# Designing a minibinder for a gamma-glutamylcyclotransferase family protein

Our target is a gamma-glutamylcyclotransferase family protein from Verrucomicrobiota.

Here is its sequence: MLIFVYGTLKRDGSNHHWMQGQKFVAEASTEPHYRLYELEGYPGMVSTSDGLSIQGEVWEVDAAGLHRLDLLEDTASGEYVRERLPMQPPFDTQHVEGYRYLLPIDGKKDLGDNWLIDRPF

And here is the starting binder: MSEEERAAIARFLERLLEVALAKAPPSQRPRIRRKAERIIEEAREVDAELFPYAFQFLLNALRGGGIGN

Predicted complex (target, then binder):
Amino acid sequence: MLIFVYGTLKRDGSNHHWMQGQKFVAEASTEPHYRLYELEGYPGMVSTSDGLSIQGEVWEVDAAGLHRLDLLEDTASGEYVRERLPMQPPFDTQHVEGYRYLLPIDGKKDLGDNWLIDRPF
Amino acid sequence: MSEEERAAIARFLERLLEVALAKAPPSQRPRIRRKAERIIEEAREVDAELFPYAFQFLLNALRGGGIGN
């Protein structure tokens, strides 16, 4: 399955080890429907009408890898949902999923379209 | 890995979790506890290959690092 990652799971990110054994495909961006918010050392991607194309990476992830990512993202409790994402070319014709943040973002810092890996964490 | 070994690793990680929770911001403690307990339980009951991931999750939480995407 193709998974889009935009935060701590990216190469050199603090949680990148969760991607161990998975295959990097390419750098990619979403259609302009989202913004990133700071969540205390990790980002949340939120759907919004004044959205941007989120910069990130597409990875090919197997079933075991996907199960691990869903544990990290806590999809069972409703913090994130894994869903299909509309992508810019060349991924615009492929089924790509990613993690959309579902909890309130009141008072969180708007990061725009890109989360910087060189953060202290 | 034997059940005894898995139980011992899980108990160690549960102690590490309590240390991580004590140092975490109060607002993050329920989230850290919920995620860690779920990963540890899955490692113990389903797939012992998750133990390194549970350990790294807790080290990240101790450093004040990201516990999510």

Every structure and binding outcome we discuss is a computer prediction, and none has been measured.

## N60→Y

We begin with N60→Y in the binder's third helix, where asparagine only grazes the target's S14 and N15. Predicted binding is reduced. The tyrosine rests against S14, but its ring may be too bulky beside this polar loop. The starting design remains the current lead.

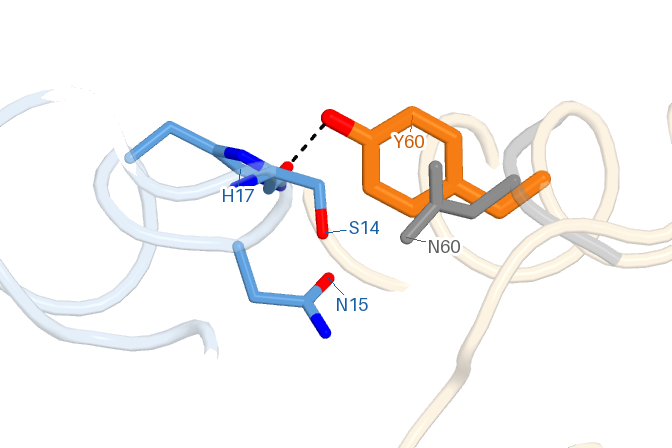
N60→Y near S14, N15 and H17, with the old side chain gray, the new one orange and the target's residues blue. Each close-up shows one of several predicted models, with close polar atoms joined by dashes; the description keeps to bonds found in a majority of the models.

## R31→Q + E42→A

Both substitutions sit in helix 2. R31 hydrogen-bonds to target Y42 and forms a salt bridge with E79, while binder E42 hydrogen-bonds to target H67 and leans on L71.

The modelled interaction gets stronger, and this becomes the current lead. Yet both new side chains hardly reach the target. Elsewhere, binder F57 gains contact with target W18, and binder Q28 shifts its hydrogen bond from target E40's side chain to its backbone. The binder may settle more comfortably, though the contacts offer no clear explanation.

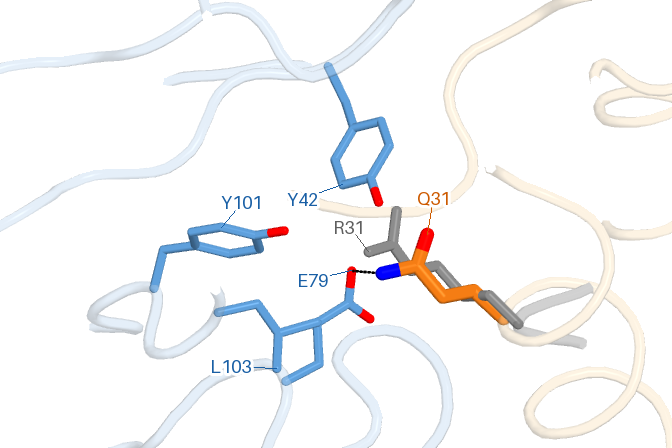
R31→Q beside target Y42, E79, Y101 and L103.

## K35→D + I39→V + Y53→I

In helix 2, K35 pairs with target E79, lies against D74 and hydrogen-bonds to L72's backbone, while I39 touches target W18. Y53, in helix 3, meets target W18, Q20 and R68.

By the model, this design is far less likely to bind, and it cannot be placed reliably. Aspartate facing acidic residues is a plausible culprit, but the smaller side chains at 39 and 53 could also cost packing.

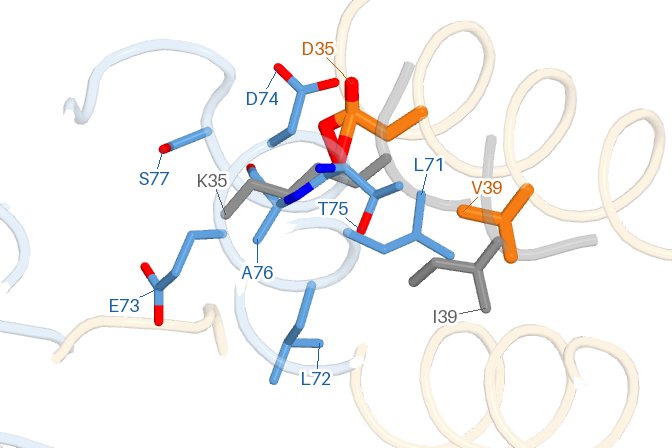
K35→D and I39→V along the target stretch from L71 to S77.

## Q56→L + G66→Y + N69→T

Q56, in helix 3, rests on target H17. In the binder's tail, G66's backbone bonds to target N15, and N69 nestles among target Y6, E73 and Y80, hydrogen-bonding to Y6.

Predicted binding is sharply reduced. Leucine still touches H17, tyrosine reaches target S14 and G41, and threonine trades the Y6 hydrogen bond for one to E73. Binder R38 and F57 lose contact with target A76 and W18 respectively, so the altered tail may disturb how the helices sit.

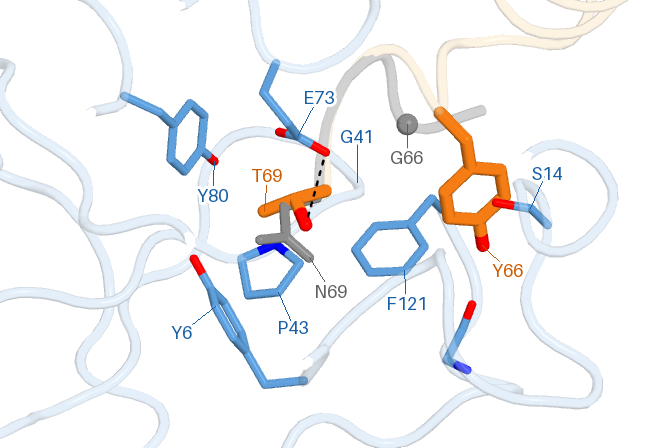
N69→T and G66→Y with target Y6, S14, G41, E73 and Y80.

## P25→R + I39→M + F57→I

P25 lies in a binder loop and makes no lasting contact. I39 touches target W18, and F57, in helix 3, spans W18 and L72.

The modelled interaction gets much weaker. Arginine gains a salt bridge to target E40 and methionine adds target L71, but isoleucine misses L72, and binder Q28, R34 and R38 each give up a contact. Losing the aromatic ring may loosen the hydrophobic centre, though we cannot separate these substitutions.

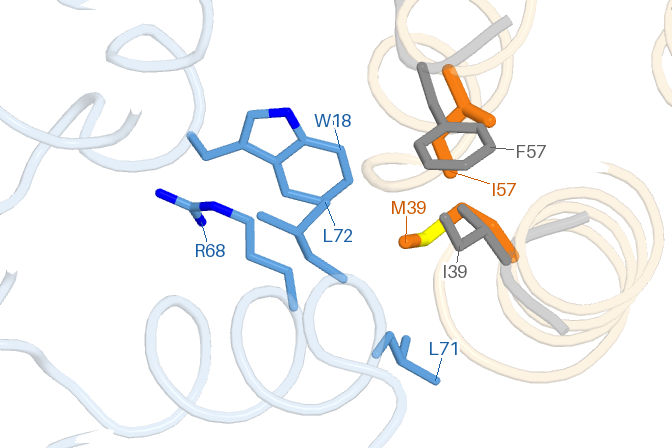
I39→M and F57→I facing target W18, R68, L71 and L72.

## N69→Q

Now take the binder's terminal residue alone. N69's side chain sits among target Y6, E73 and Y80, while its backbone hydrogen-bonds to T8 and E73.

This substitution is predicted to boost binding, so we carry it forward. Glutamine keeps those backbone bonds, nestles against target V5, Y6 and L9, and hydrogen-bonds to Y6's backbone. Its extra methylene probably lets the same amide group reach a better-fitting spot.

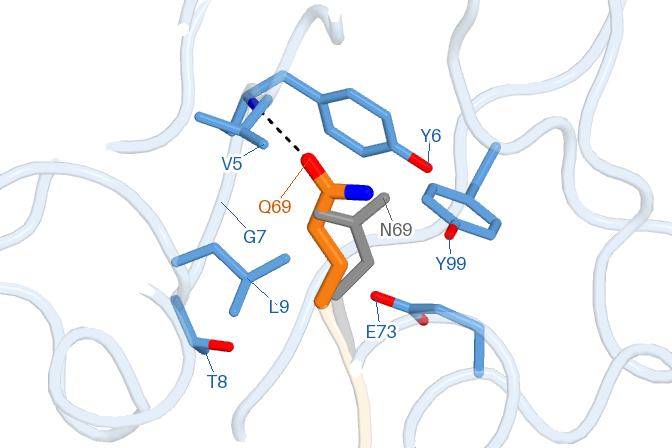
N69→Q among target V5, Y6, T8, L9 and E73.

## R38→Q + Y53→E + Q69→Y

R38, in helix 2, pairs with target D74 and touches A76 and S77. Y53 lies against target H17, W18 and R68, and Q69 occupies the site we just described.

Predicted binding is greatly reduced, with no dependable arrangement of the complex. Removing a salt bridge, giving up aromatic packing and crowding the tail's site could each contribute.

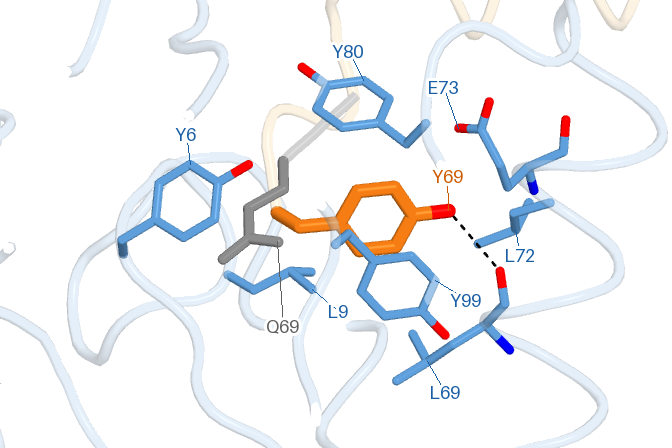
Q69→Y with target Y6, L9, E73, Y80 and Y99.

## L50→F + G68→P + Q69→E

L50, in helix 3, contacts target R68 and L71. In the tail, G68's backbone bonds to target T8 and N15, and Q69's amide bonds to target Y6's backbone.

The model finds this design much less likely to bind and gives it no trustworthy placement. Chemistry suggests why: proline restricts the backbone and lacks an amide hydrogen, glutamate brings negative charge near target E73, and phenylalanine needs more room.

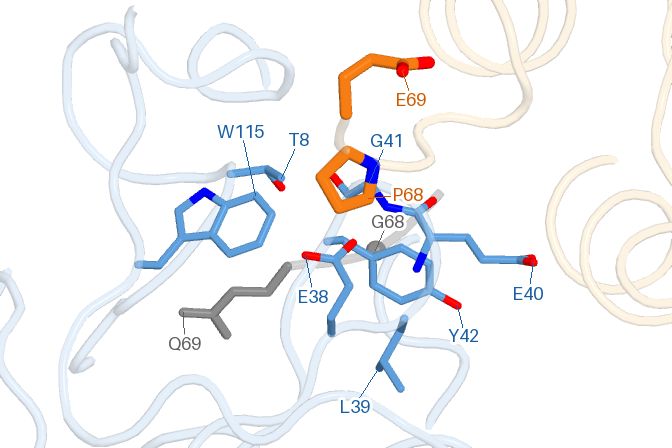
Q69→E and G68→P laid onto the earlier design's pose, with target T8, E40, G41 and Y42.

## R38→N

Here we change only R38, which bridges to target D74 and leans on A76 and S77. Predicted binding is essentially unchanged. Asparagine merely brushes target L71 and D74, so this salt bridge seems dispensable, perhaps because binder R34 also pairs with D74. The current lead keeps its arginine.

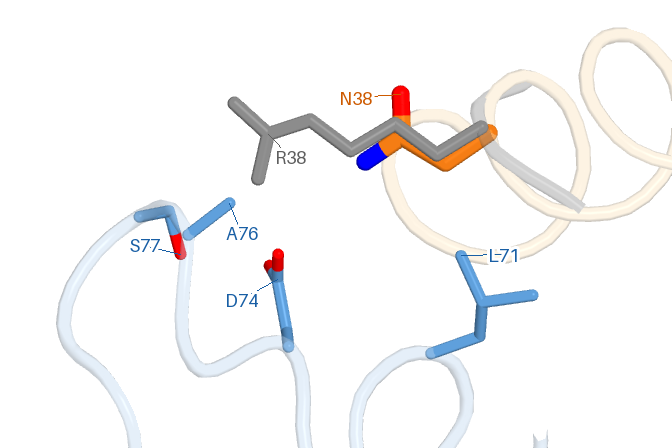
R38→N near target L71, D74, A76 and S77.

## K35→L + Y53→F

Recall that K35 bonds to target L72's backbone and pairs with E79. Y53 hydrogen-bonds to target R68 and also touches H17 and W18.

Together, these substitutions are predicted to diminish binding severely. Leucine retains only contact with target D74, and phenylalanine still lies against W18 and R68 but loses H17 and the hydrogen bond. Packing alone apparently cannot replace the polar groups, though either loss might dominate.

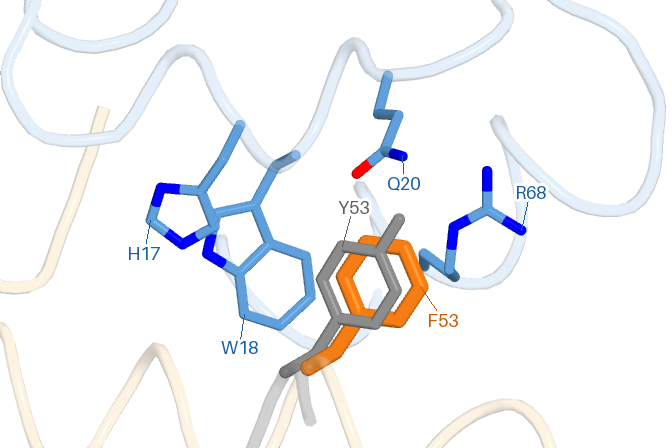
Y53→F beside target H17, W18, Q20 and R68.

## F57→W + Q69→L

In the current lead, F57 rests on target L72, and Q69 holds target Y6's backbone. The modelled interaction becomes far weaker, leaving no reliable structure to inspect. Leucine cannot make glutamine's side-chain hydrogen bond, and tryptophan may be too large for phenylalanine's place.

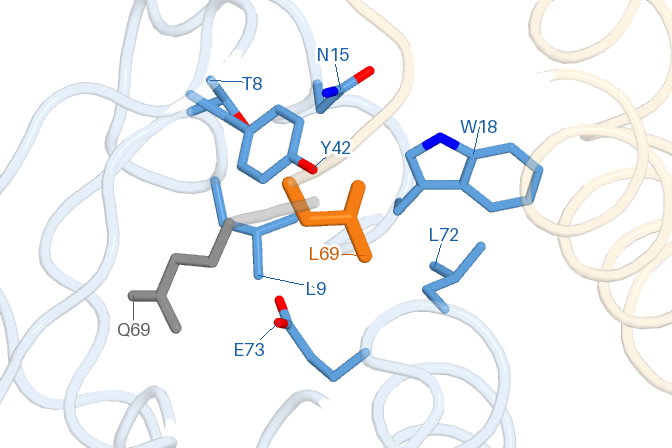
Q69→L with target T8, L9, N15, L72 and E73.

## S27→H + Q28→Y + Q31→N

We move to the start of helix 2. S27 and Q28 only skim the target's loop around E40, and Q31 hydrogen-bonds to target E79.

This design is less likely to bind, by the model. Histidine and tyrosine both hydrogen-bond to E40, and the tyrosine also lies against target Y42, but the shorter asparagine loses E79. Reach at position 31 may matter more than the added contacts.

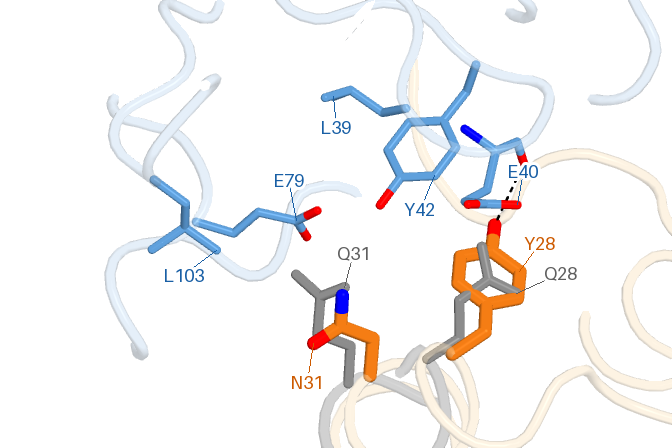
Q28→Y and Q31→N near target L39, E40, Y42 and E79.

## F57→L + N60→T + I67→S

F57 touches target L72, N60 now hydrogen-bonds to target N15, and I67, in the tail, leans on target Y42.

Predicted binding is reduced by a wide margin. Leucine meets target W18 instead of L72, threonine makes no lasting contact, and serine scarcely reaches Y42. Binder I39 also slips from W18 to target L71. The likely cost is poorer hydrophobic packing together with the lost hydrogen bond.

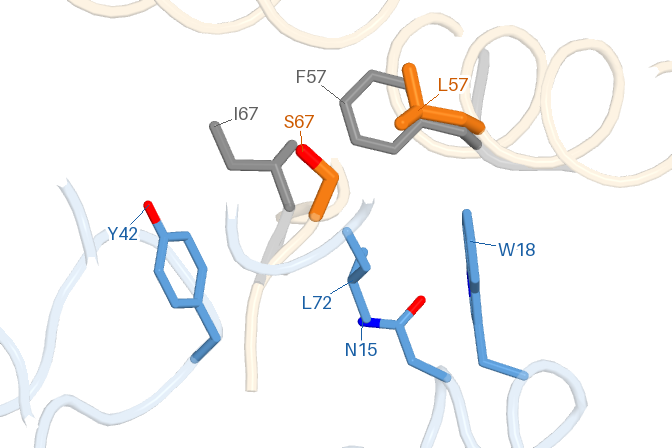
I67→S and F57→L among target N15, W18, Y42 and L72.

## R34→L + K35→L + Q69→L

R34, in helix 2, pairs with target D74 and hydrogen-bonds to S77. K35 pairs with target E79, and Q69 bonds to target Y6's backbone.

Binding becomes far less likely in the model, which cannot position the binder with any certainty. Leucine offers neither charge nor side-chain hydrogen bonds, so these polar partners probably go unsatisfied.

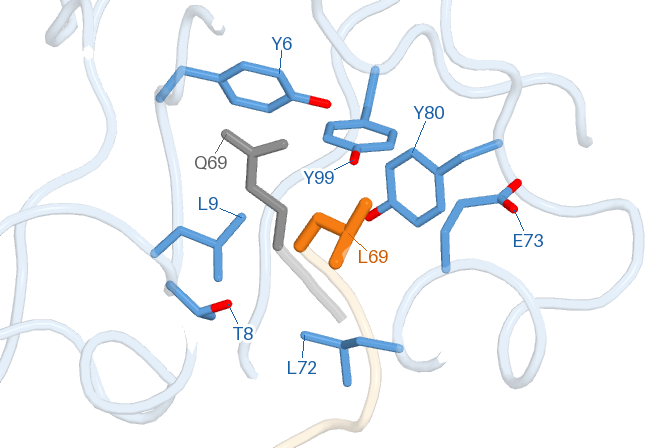
Q69→L beside target Y6, T8, L9, E73 and Y80.

## P25→K + Q28→R + Q31→K

P25 has no regular partner, Q28 skims target L39, E40 and Y42, and Q31 hydrogen-bonds to target E79.

Predicted binding is improved, and this design becomes the current lead. K31 forms a salt bridge with E79 and hydrogen-bonds to target Y42 and Y101. R28 lies against E40 and bonds to its backbone, while K25 just grazes it. Added positive charge plausibly suits this acidic region, though no single substitution can take the credit.

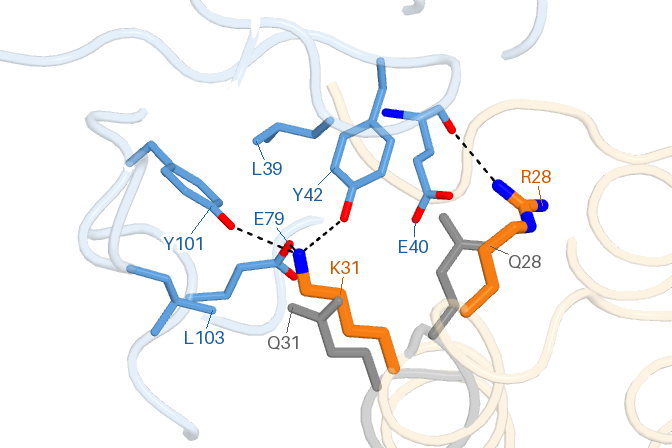
Q31→K and Q28→R facing target E40, Y42, E79 and Y101.

## R34→K + G68→T + Q69→N

R34 engages target D74 and S77, G68's backbone bonds to target T8 and N15, and Q69 touches target V5, Y6 and L9.

The modelled interaction gets much weaker. Lysine keeps D74 but loses S77, and asparagine resumes its earlier contacts. Threonine adds contacts with target Y42, L72, E73 and Y80, yet binder I67 loses Y42 and binder K31 loses target Y101. A side chain at 68 may displace its neighbours, compounding the return to asparagine.

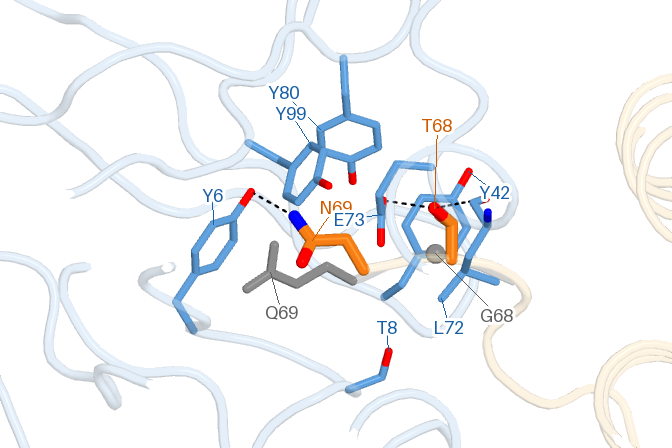
Q69→N and G68→T with target Y6, T8, Y42, E73 and Y80.

## What the predictions favor

The best design overall carries P25→K + Q28→R + R31→K + E42→A + N69→Q. Its predicted binding is greatly improved over the start, and its interface is modelled with confidence.

Here is its sequence: MSEEERAAIARFLERLLEVALAKAKPSRRPKIRRKAERIIEAAREVDAELFPYAFQFLLNALRGGGIGQ

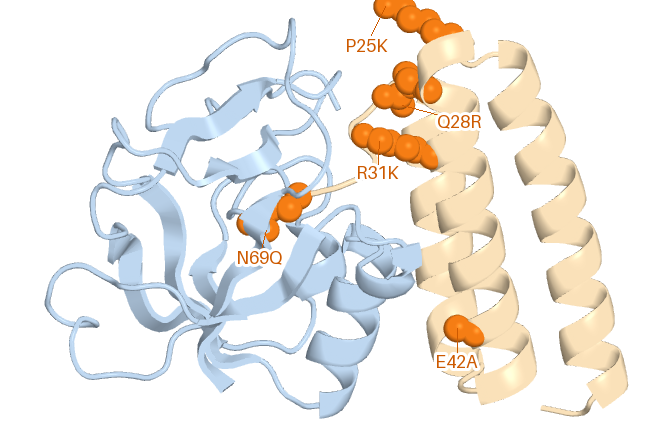
The whole final complex, with the target pale blue, the binder pale orange and side chains that differ from the start as orange spheres.

So what does this target want? In the binder's tail, the predictions favor backbone hydrogen bonds to target T8, N15 and E73, with glycines at 66 and 68 and a hydrophobic I67. Glutamine at 69 is our clearest preference, because that substitution improves predicted binding on its own.

Along helix 2, they favor long, positive side chains facing acidic ones: R28 by target E40, K31 and K35 by target E79, and R34 by target D74. Binder position 38 tolerates asparagine, and alanine suffices at 42.

Across the target's W18, R68, L71 and L72, they favor keeping the binder's hydrophobic I39, L50 and F57, along with Y53 and its hydrogen-bonding hydroxyl.

They argue against tyrosine at 60 and, with the caution that these substitutions come in groups, against replacing the tail's glycines, removing the positive charge at 35 or resizing F57. Several designs gain contacts and still lose predicted binding, so the model seems to favor additions that leave the existing fit intact.